A methionine on a helix of ZapA, a cell division protein from a Deltaproteobacteria bacterium, offers a flexible, hydrophobic side chain to an approaching binder. The binder here is a nanobody, numbered sequentially along its chain rather than by an antibody scheme. All structures and binding outcomes described are computed, not measured.

Target sequence: MATKKSVSVRILDQTFHMTTDASPERVDKIAEFLSKNLQQAIMKSKSGSPYQAAILAALNITEKYFDAIEKQGELKSRVTEKSKKILGLLESAGSPAKHP

Starting nanobody: DVQLVESGGGLVQPGGSLRLSCAASGDTSSIILEGWYRQAPGKQRELVATITRGGITYYADSVKGRFTISRDNAKNTVYLQMNSLRPEDTAVYYCNAVTLNAGFRFSRYWGQGTLVTVSS

That methionine, Met43, shares its helix with the target's Gln39 and Ile42. The site extends to the target's loop around Gly48 and to its stretch from Arg10 to Asp13. Below, each changed residue is the binder's, and the partners it touches are the target's. Every variant is made from, and compared with, the current lead, initially the starting nanobody.

The first variant changes tyrosine 58 to aspartate, asparagine 96 to arginine and leucine 100 to proline. Tyr58 rests on Gln40 and Asn96 on Met43, while Leu100 grazes Gln14 and Pro50. The predicted effect is a decrease in binding, and the lead stands. No reliable complex emerges, so blame cannot be divided among the new charges and the proline.

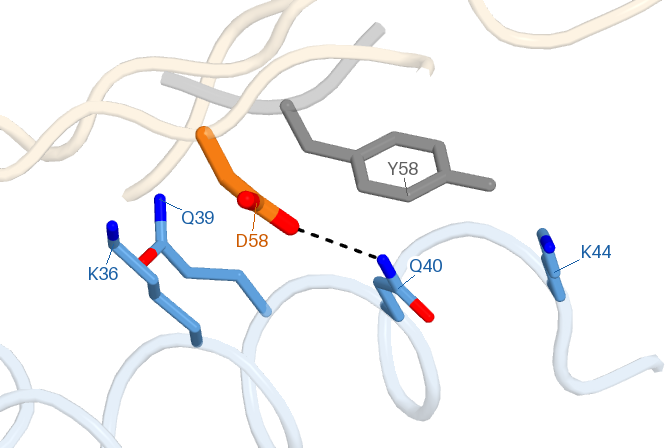
Tyrosine 58 to aspartate near target Lys36, Gln39, Gln40 and Lys44, with the old side chain gray, the new one orange and target residues blue. Each close-up shows one of several predicted models, with close polar atoms joined by dashes; the discussion ignores those that don't recur across predictions.

Next come isoleucine 51 to proline and arginine 53 to glutamate, both in CDR2. Ile51 brushes Gln39, and Arg53 lies against Asp13. Together they lower the binder's predicted affinity and are dropped. The variant cannot be placed with confidence; glutamate may be repelled by Asp13, or proline may distort the backbone.

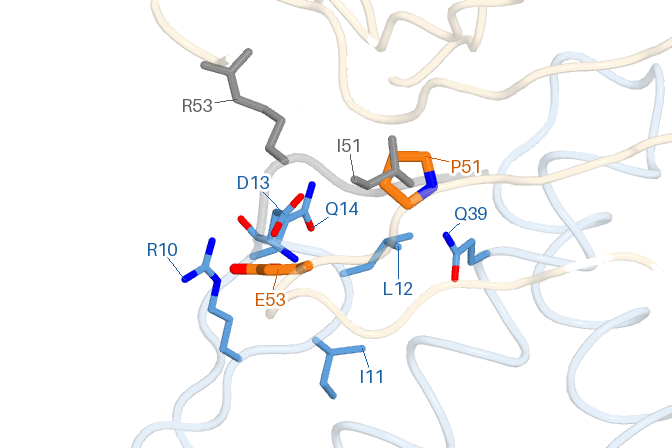
Isoleucine 51 to proline and arginine 53 to glutamate, overlaid on the earlier pose, near target Arg10 to Gln14 and Gln39.

Another variant pairs threonine 52 to aspartate with alanine 102 to arginine. Thr52 contacts Leu12 and Gln39; Ala102 has no steady partner. The binder is now predicted to bind more readily, and this becomes the current lead. Asp52 hydrogen-bonds to Gln39, while the binder's Ile56 gains contact with Glu32 and its Val98 with Met43. Arg102 finds no steady partner either, making aspartate the likelier contributor, though the two are not separated here.

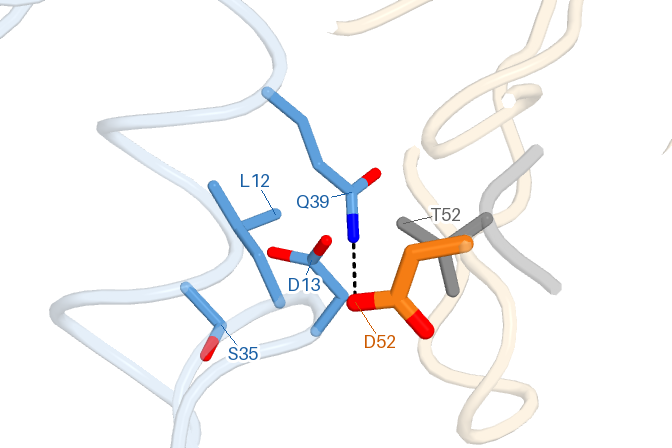
Threonine 52 to aspartate beside target Leu12, Asp13, Ser35 and Gln39.

Leucine 33, in CDR1, sits against Gln39, Ile42 and Met43. If we change it to methionine, the model gives looser binding, and we keep leucine. There is no dependable pose to inspect, but both residues are hydrophobic, so leucine's particular branched shape probably matters.

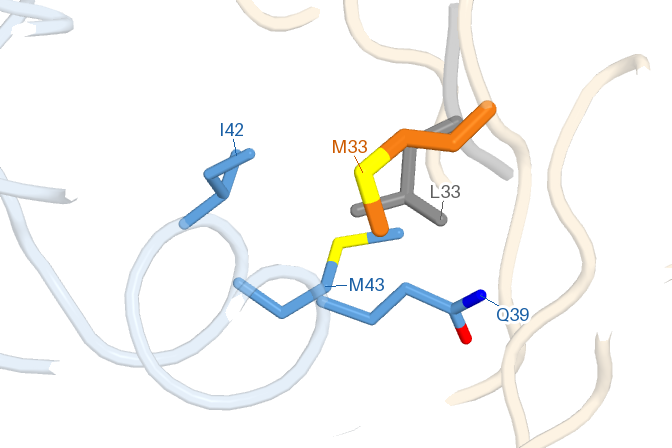
Leucine 33 to methionine beside target Gln39, Ile42 and Met43.

Now take glycine 54 to asparagine, at a CDR2 position that only skims Arg10. The computed result is an increase in binding, making this the current lead. Asn54 lies against Arg10 and hydrogen-bonds to the backbone of Leu12. Its short amide appears to anchor the loop where glycine has no side chain to offer.

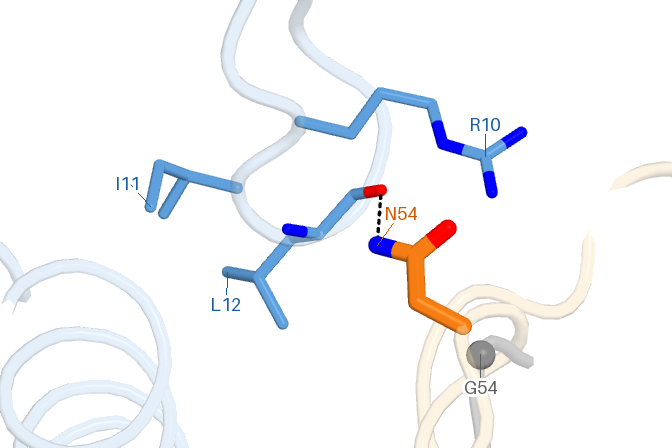
Glycine 54 to asparagine beside target Arg10, Ile11 and Leu12.

In CDR3, we change phenylalanine 104 to tryptophan and phenylalanine 106 to tyrosine. Phe104 touches Pro50; Phe106 nestles among Ile42, Gly48, Ser49 and Pro50, with a backbone hydrogen bond to Gly48. The pair leaves predicted affinity about the same and is not adopted. Both new rings keep the old contacts, except that Tyr106 loses Ser49.

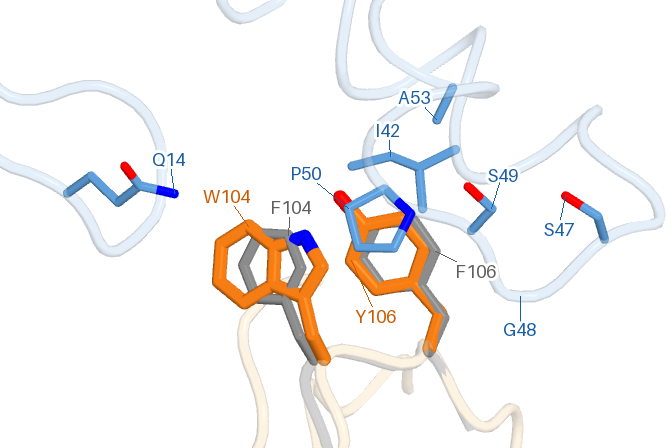
Phenylalanine 104 to tryptophan and phenylalanine 106 to tyrosine near target Ile42, Ser47 to Pro50 and Ala53.

Leucine 100 to isoleucine alters a residue in glancing contact with Asp13 and Pro50. The binder is expected to bind much as before, so the lead is unchanged. Ile100 is equally peripheral, and the binder's Asn96 slips off Met43 at no evident cost.

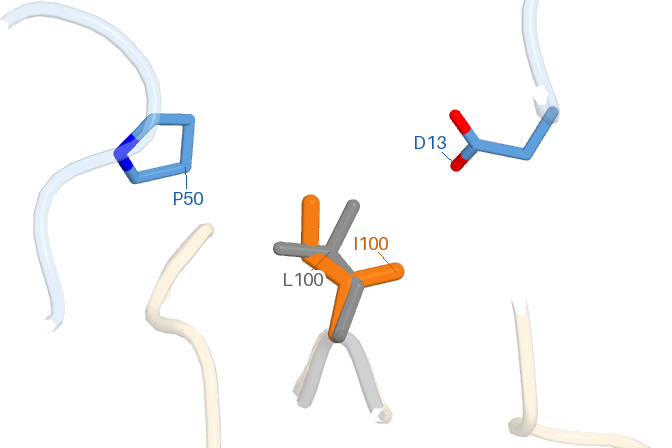
Leucine 100 to isoleucine near target Asp13 and Pro50.

The next variant combines glutamate 34 to methionine, asparagine 54 to glycine and arginine 105 to threonine. Glu34 grazes Met43, Asn54 holds Arg10 and Leu12, and Arg105 leans on Gly48. With these we see much looser predicted binding, and discard them. Met34 remains marginal, Thr105 only brushes Gly48 and Pro50, and Gly54 has no steady contact. A new salt bridge from the binder's Arg53 to Asp13 does not compensate. Losing Asn54, helpful on its own, probably explains part of the fall.

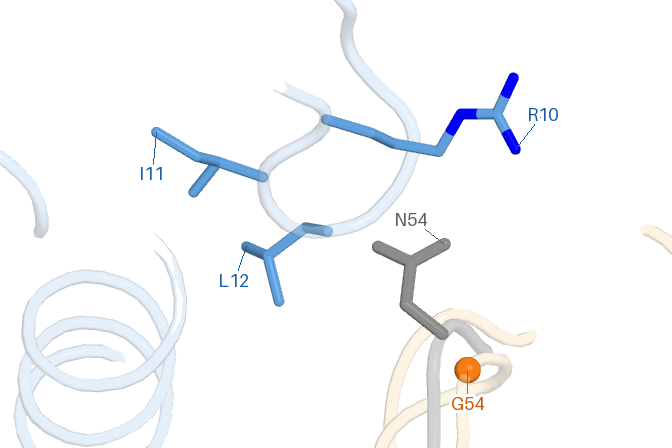
Asparagine 54 to glycine beside target Arg10, Ile11 and Leu12.

Aspartate 52 to threonine with asparagine 54 to glycine restores the original CDR2. Asp52 touches Leu12 and bonds to Gln39, while Asn54 engages Arg10 and Leu12. The prediction is a large decrease in binding, and the lead stays. No trustworthy pose forms even with the binder's Arg102 present, suggesting that the earlier gains depend on CDR2.

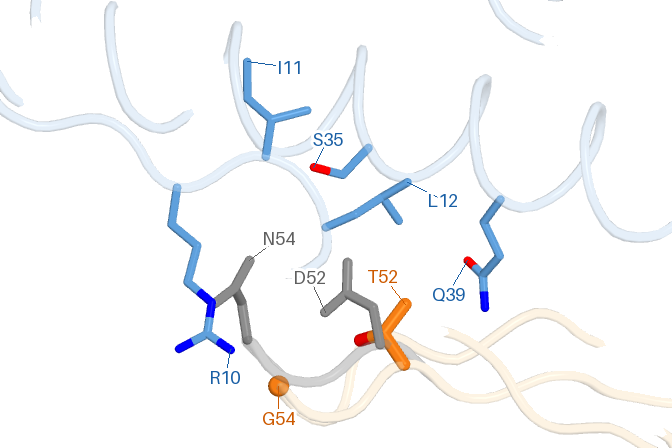
Aspartate 52 to threonine and asparagine 54 to glycine near target Arg10 to Leu12, Ser35 and Gln39.

The same contacts are at stake in aspartate 52 to serine with asparagine 54 to glycine. These changes sharply reduce predicted affinity and are set aside. Ser52 scarcely reaches Leu12 and Gln39, and Gly54 holds nothing steadily. The binder's Ile56 also leaves Glu32 and Ser35, and its Val98 leaves Met43, as though the loosening spreads.

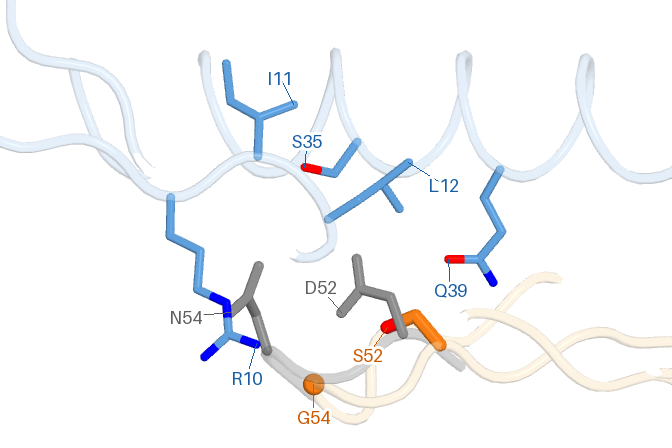
Aspartate 52 to serine and asparagine 54 to glycine near target Arg10 to Leu12, Ser35 and Gln39.

We then change isoleucine 32 to leucine, tyrosine 58 to asparagine and arginine 108 to leucine. Ile32 touches Asp13, Tyr58 hydrogen-bonds to Gln40, and Arg108 bonds to the backbone of Ile42, Ser45 and Ser47. This binder is predicted to bind far less readily and is rejected. Its placement is uncertain. Leucine cannot replace arginine's side-chain hydrogen bonds, a plausible but unisolated cause.

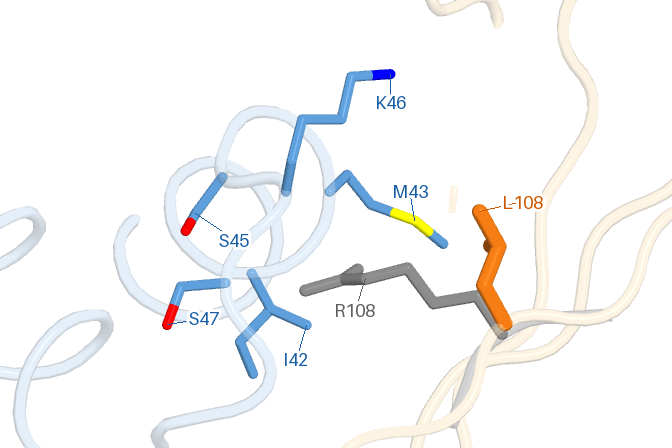
Arginine 108 to leucine, overlaid on the earlier pose, near target Ile42, Met43 and Ser45 to Ser47.

Consider leucine 33 to glycine with phenylalanine 106 to leucine. Leu33 covers Gln39, Ile42 and Met43, and Phe106 spans Ile42 and Gly48 to Pro50. Introducing both gives far looser modelled binding, so neither is kept. No convincing complex results, perhaps because both remove hydrophobic surface around Ile42.

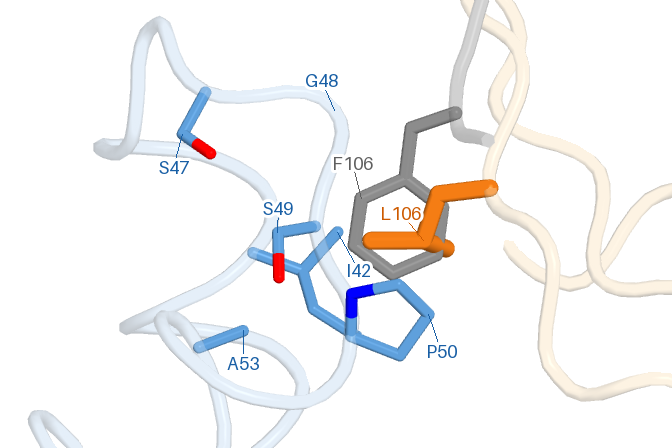
Phenylalanine 106 to leucine near target Ile42, Ser47 to Pro50 and Ala53.

Another variant changes leucine 33 to valine, threonine 50 to isoleucine and asparagine 54 to proline. Leu33 and Thr50 both meet Gln39 and Met43, with Thr50 hydrogen-bonding to Gln39; Asn54 holds Arg10 and Leu12. Computed binding shows a large decrease, and the lead remains. The model finds no secure pose. Valine shortens a packing side chain and the other changes remove hydrogen-bonding groups, so any could contribute.

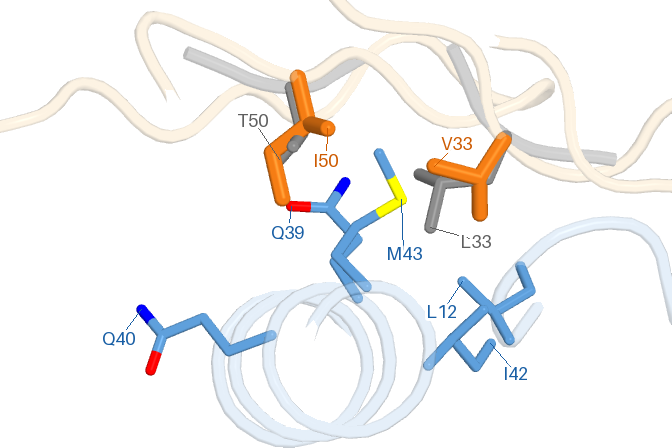
Leucine 33 to valine and threonine 50 to isoleucine near target Leu12, Gln39, Gln40, Ile42 and Met43.

Phenylalanine 106 to tryptophan enlarges the ring lying between Ile42 and the Gly48 loop. This change greatly decreases predicted affinity and is not retained. Trp106 keeps the backbone bond to Gly48 and trades Ser49 for Ala53, while the binder's Arg108 loses its bond to Ser47. The ring may be too bulky, though these modest shifts do not fully explain so large a loss.

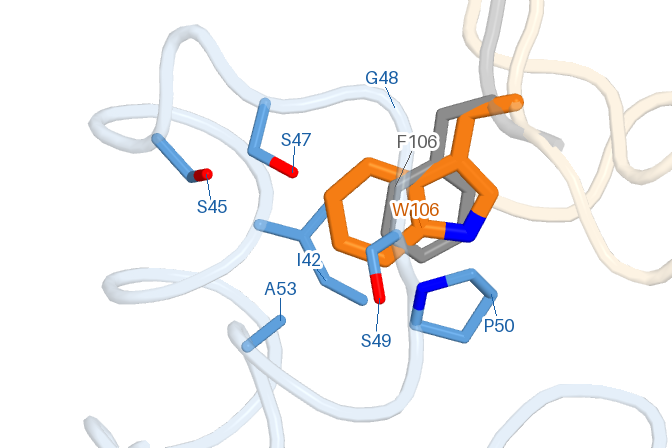
Phenylalanine 106 to tryptophan near target Ile42, Ser45, Ser47 to Pro50 and Ala53.

Valine 98 to arginine replaces a residue packed against Ile42 and Met43. The binder is now expected to bind less readily, so valine stays. Arg98 touches only Ile42; the binder's Asp52 loses Leu12, and its Arg108 loses bonds to Ile42 and Ser47. A long, charged side chain seems to disturb this hydrophobic patch.

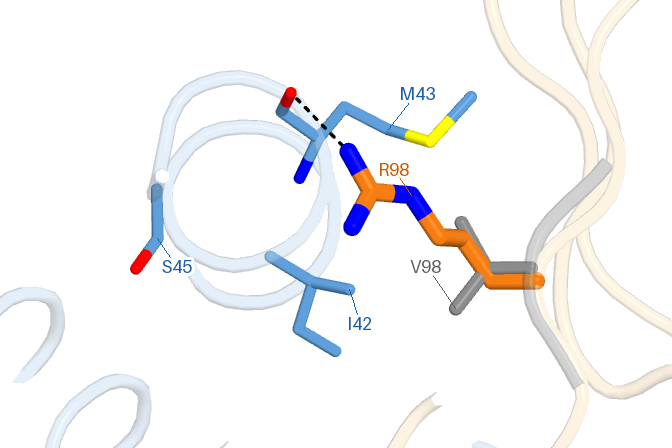
Valine 98 to arginine beside target Ile42, Met43 and Ser45.

Next we combine tyrosine 58 to asparagine, phenylalanine 104 to asparagine and phenylalanine 106 to tyrosine. Tyr58 bonds to Gln40, Phe104 rests on Pro50, and Phe106 lies between Ile42 and the Gly48 loop. Introducing them gives tighter predicted binding and a new current lead. Asn58 packs against Lys36 and hydrogen-bonds to its backbone, Asn104 only skims Gly48 and Pro50, and Tyr106 preserves phenylalanine's contacts. The binder's Arg108 releases Ser47. The Lys36 bond may help, but no change is isolated, and both Asn58 and Tyr106 have appeared in variants that brought no gain.

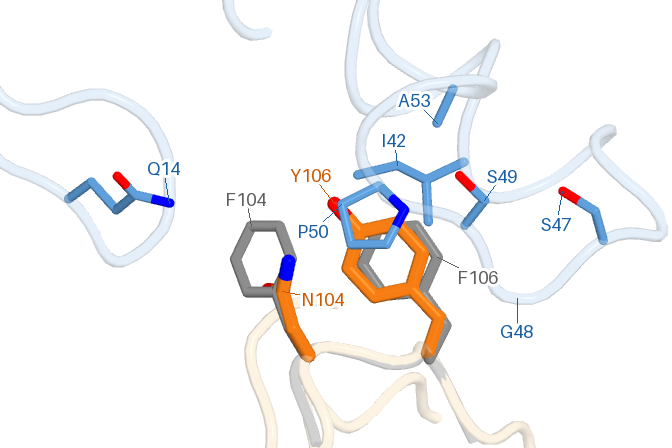
Phenylalanine 104 to asparagine and phenylalanine 106 to tyrosine near target Ile42, Ser47 to Pro50 and Ala53.

Aspartate 52 to serine, now alone, replaces the residue touching Leu12 and bonded to Gln39. The predicted effect is a decrease in binding, and aspartate is kept. Ser52 still bonds to Gln39 but misses Leu12, and the binder's Ile56 and Val98 lose Glu32 and Met43, respectively. Its Leu47, Arg53 and Arg108 gain contacts with Lys44, Asp13 and Ser47 without making up the difference. Aspartate apparently helps seat the interface beyond supplying a hydrogen bond.

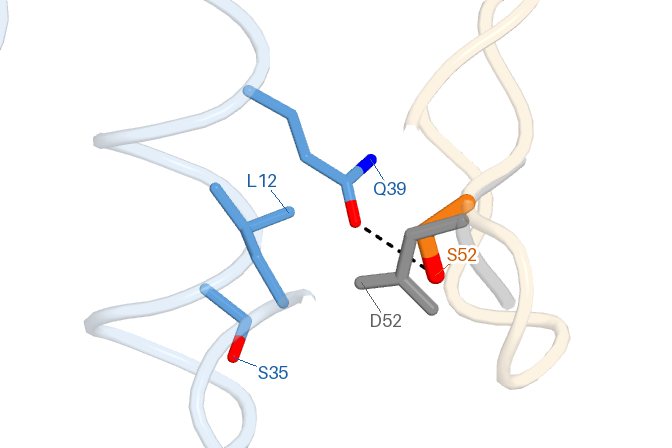
Aspartate 52 to serine beside target Leu12, Ser35 and Gln39.

Asparagine 54 to glutamate replaces an amide that now hydrogen-bonds to both Arg10 and the Leu12 backbone. The change greatly lowers predicted affinity, leaving the lead in place. The binder shifts, and Glu54 has no steady partner. Although opposite in charge to Arg10, glutamate is longer and its side chain cannot donate a hydrogen bond, which may explain the poor fit.

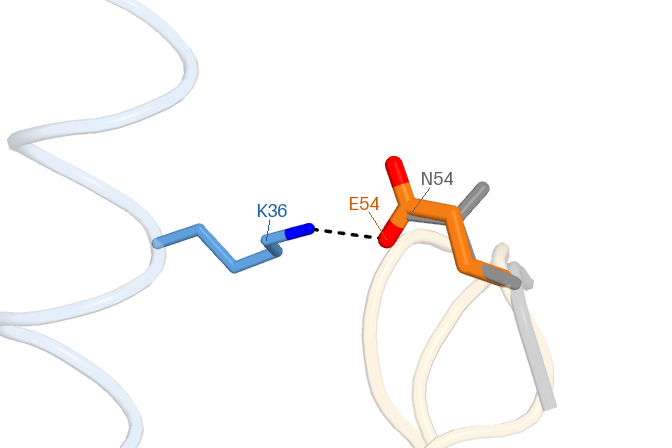
Asparagine 54 to glutamate, with the old binder overlaid on the new pose, near target Lys36.

The best design overall carries Asp52, Asn54, Asn58, Arg102, Asn104 and Tyr106. It is predicted to bind far better than the starting nanobody, with moderate confidence in the modelled interface.

Final sequence: DVQLVESGGGLVQPGGSLRLSCAASGDTSSIILEGWYRQAPGKQRELVATIDRNGITNYADSVKGRFTISRDNAKNTVYLQMNSLRPEDTAVYYCNAVTLNRGNRYSRYWGQGTLVTVSS

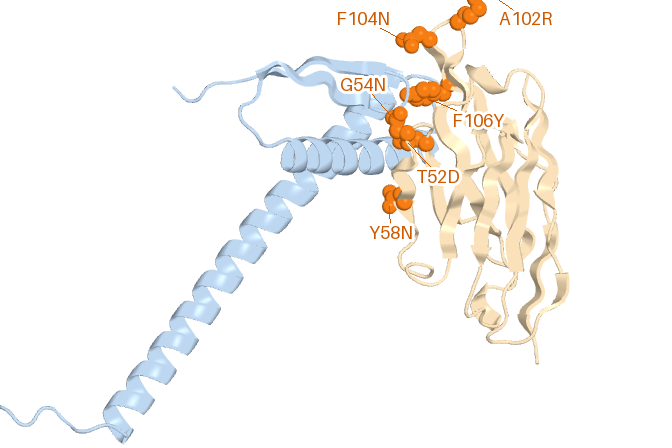
The final complex, with the target pale blue, the binder pale orange and side chains that differ from the start as orange spheres.

For this target, the predictions favor hydrophobic packing bordered by short polar side chains. The target's Ile42 and Met43 are best met by the binder's Leu33 and Val98, and its Gly48 loop by phenylalanine or tyrosine at binder position 106. The binder's Thr50 and Asp52 hydrogen-bond to target Gln39, and its Asn54 ties down target Arg10 and Leu12. Binder Asn58 and Arg108 bond to the target's backbone, though neither is tested alone, while positions 100 and 104 appear more tolerant. The predictions argue against methionine at binder position 33, serine at 52, glycine or glutamate at 54, arginine at 98 and tryptophan at 106: here a close fit seems to count for more than added bulk or a promising charge.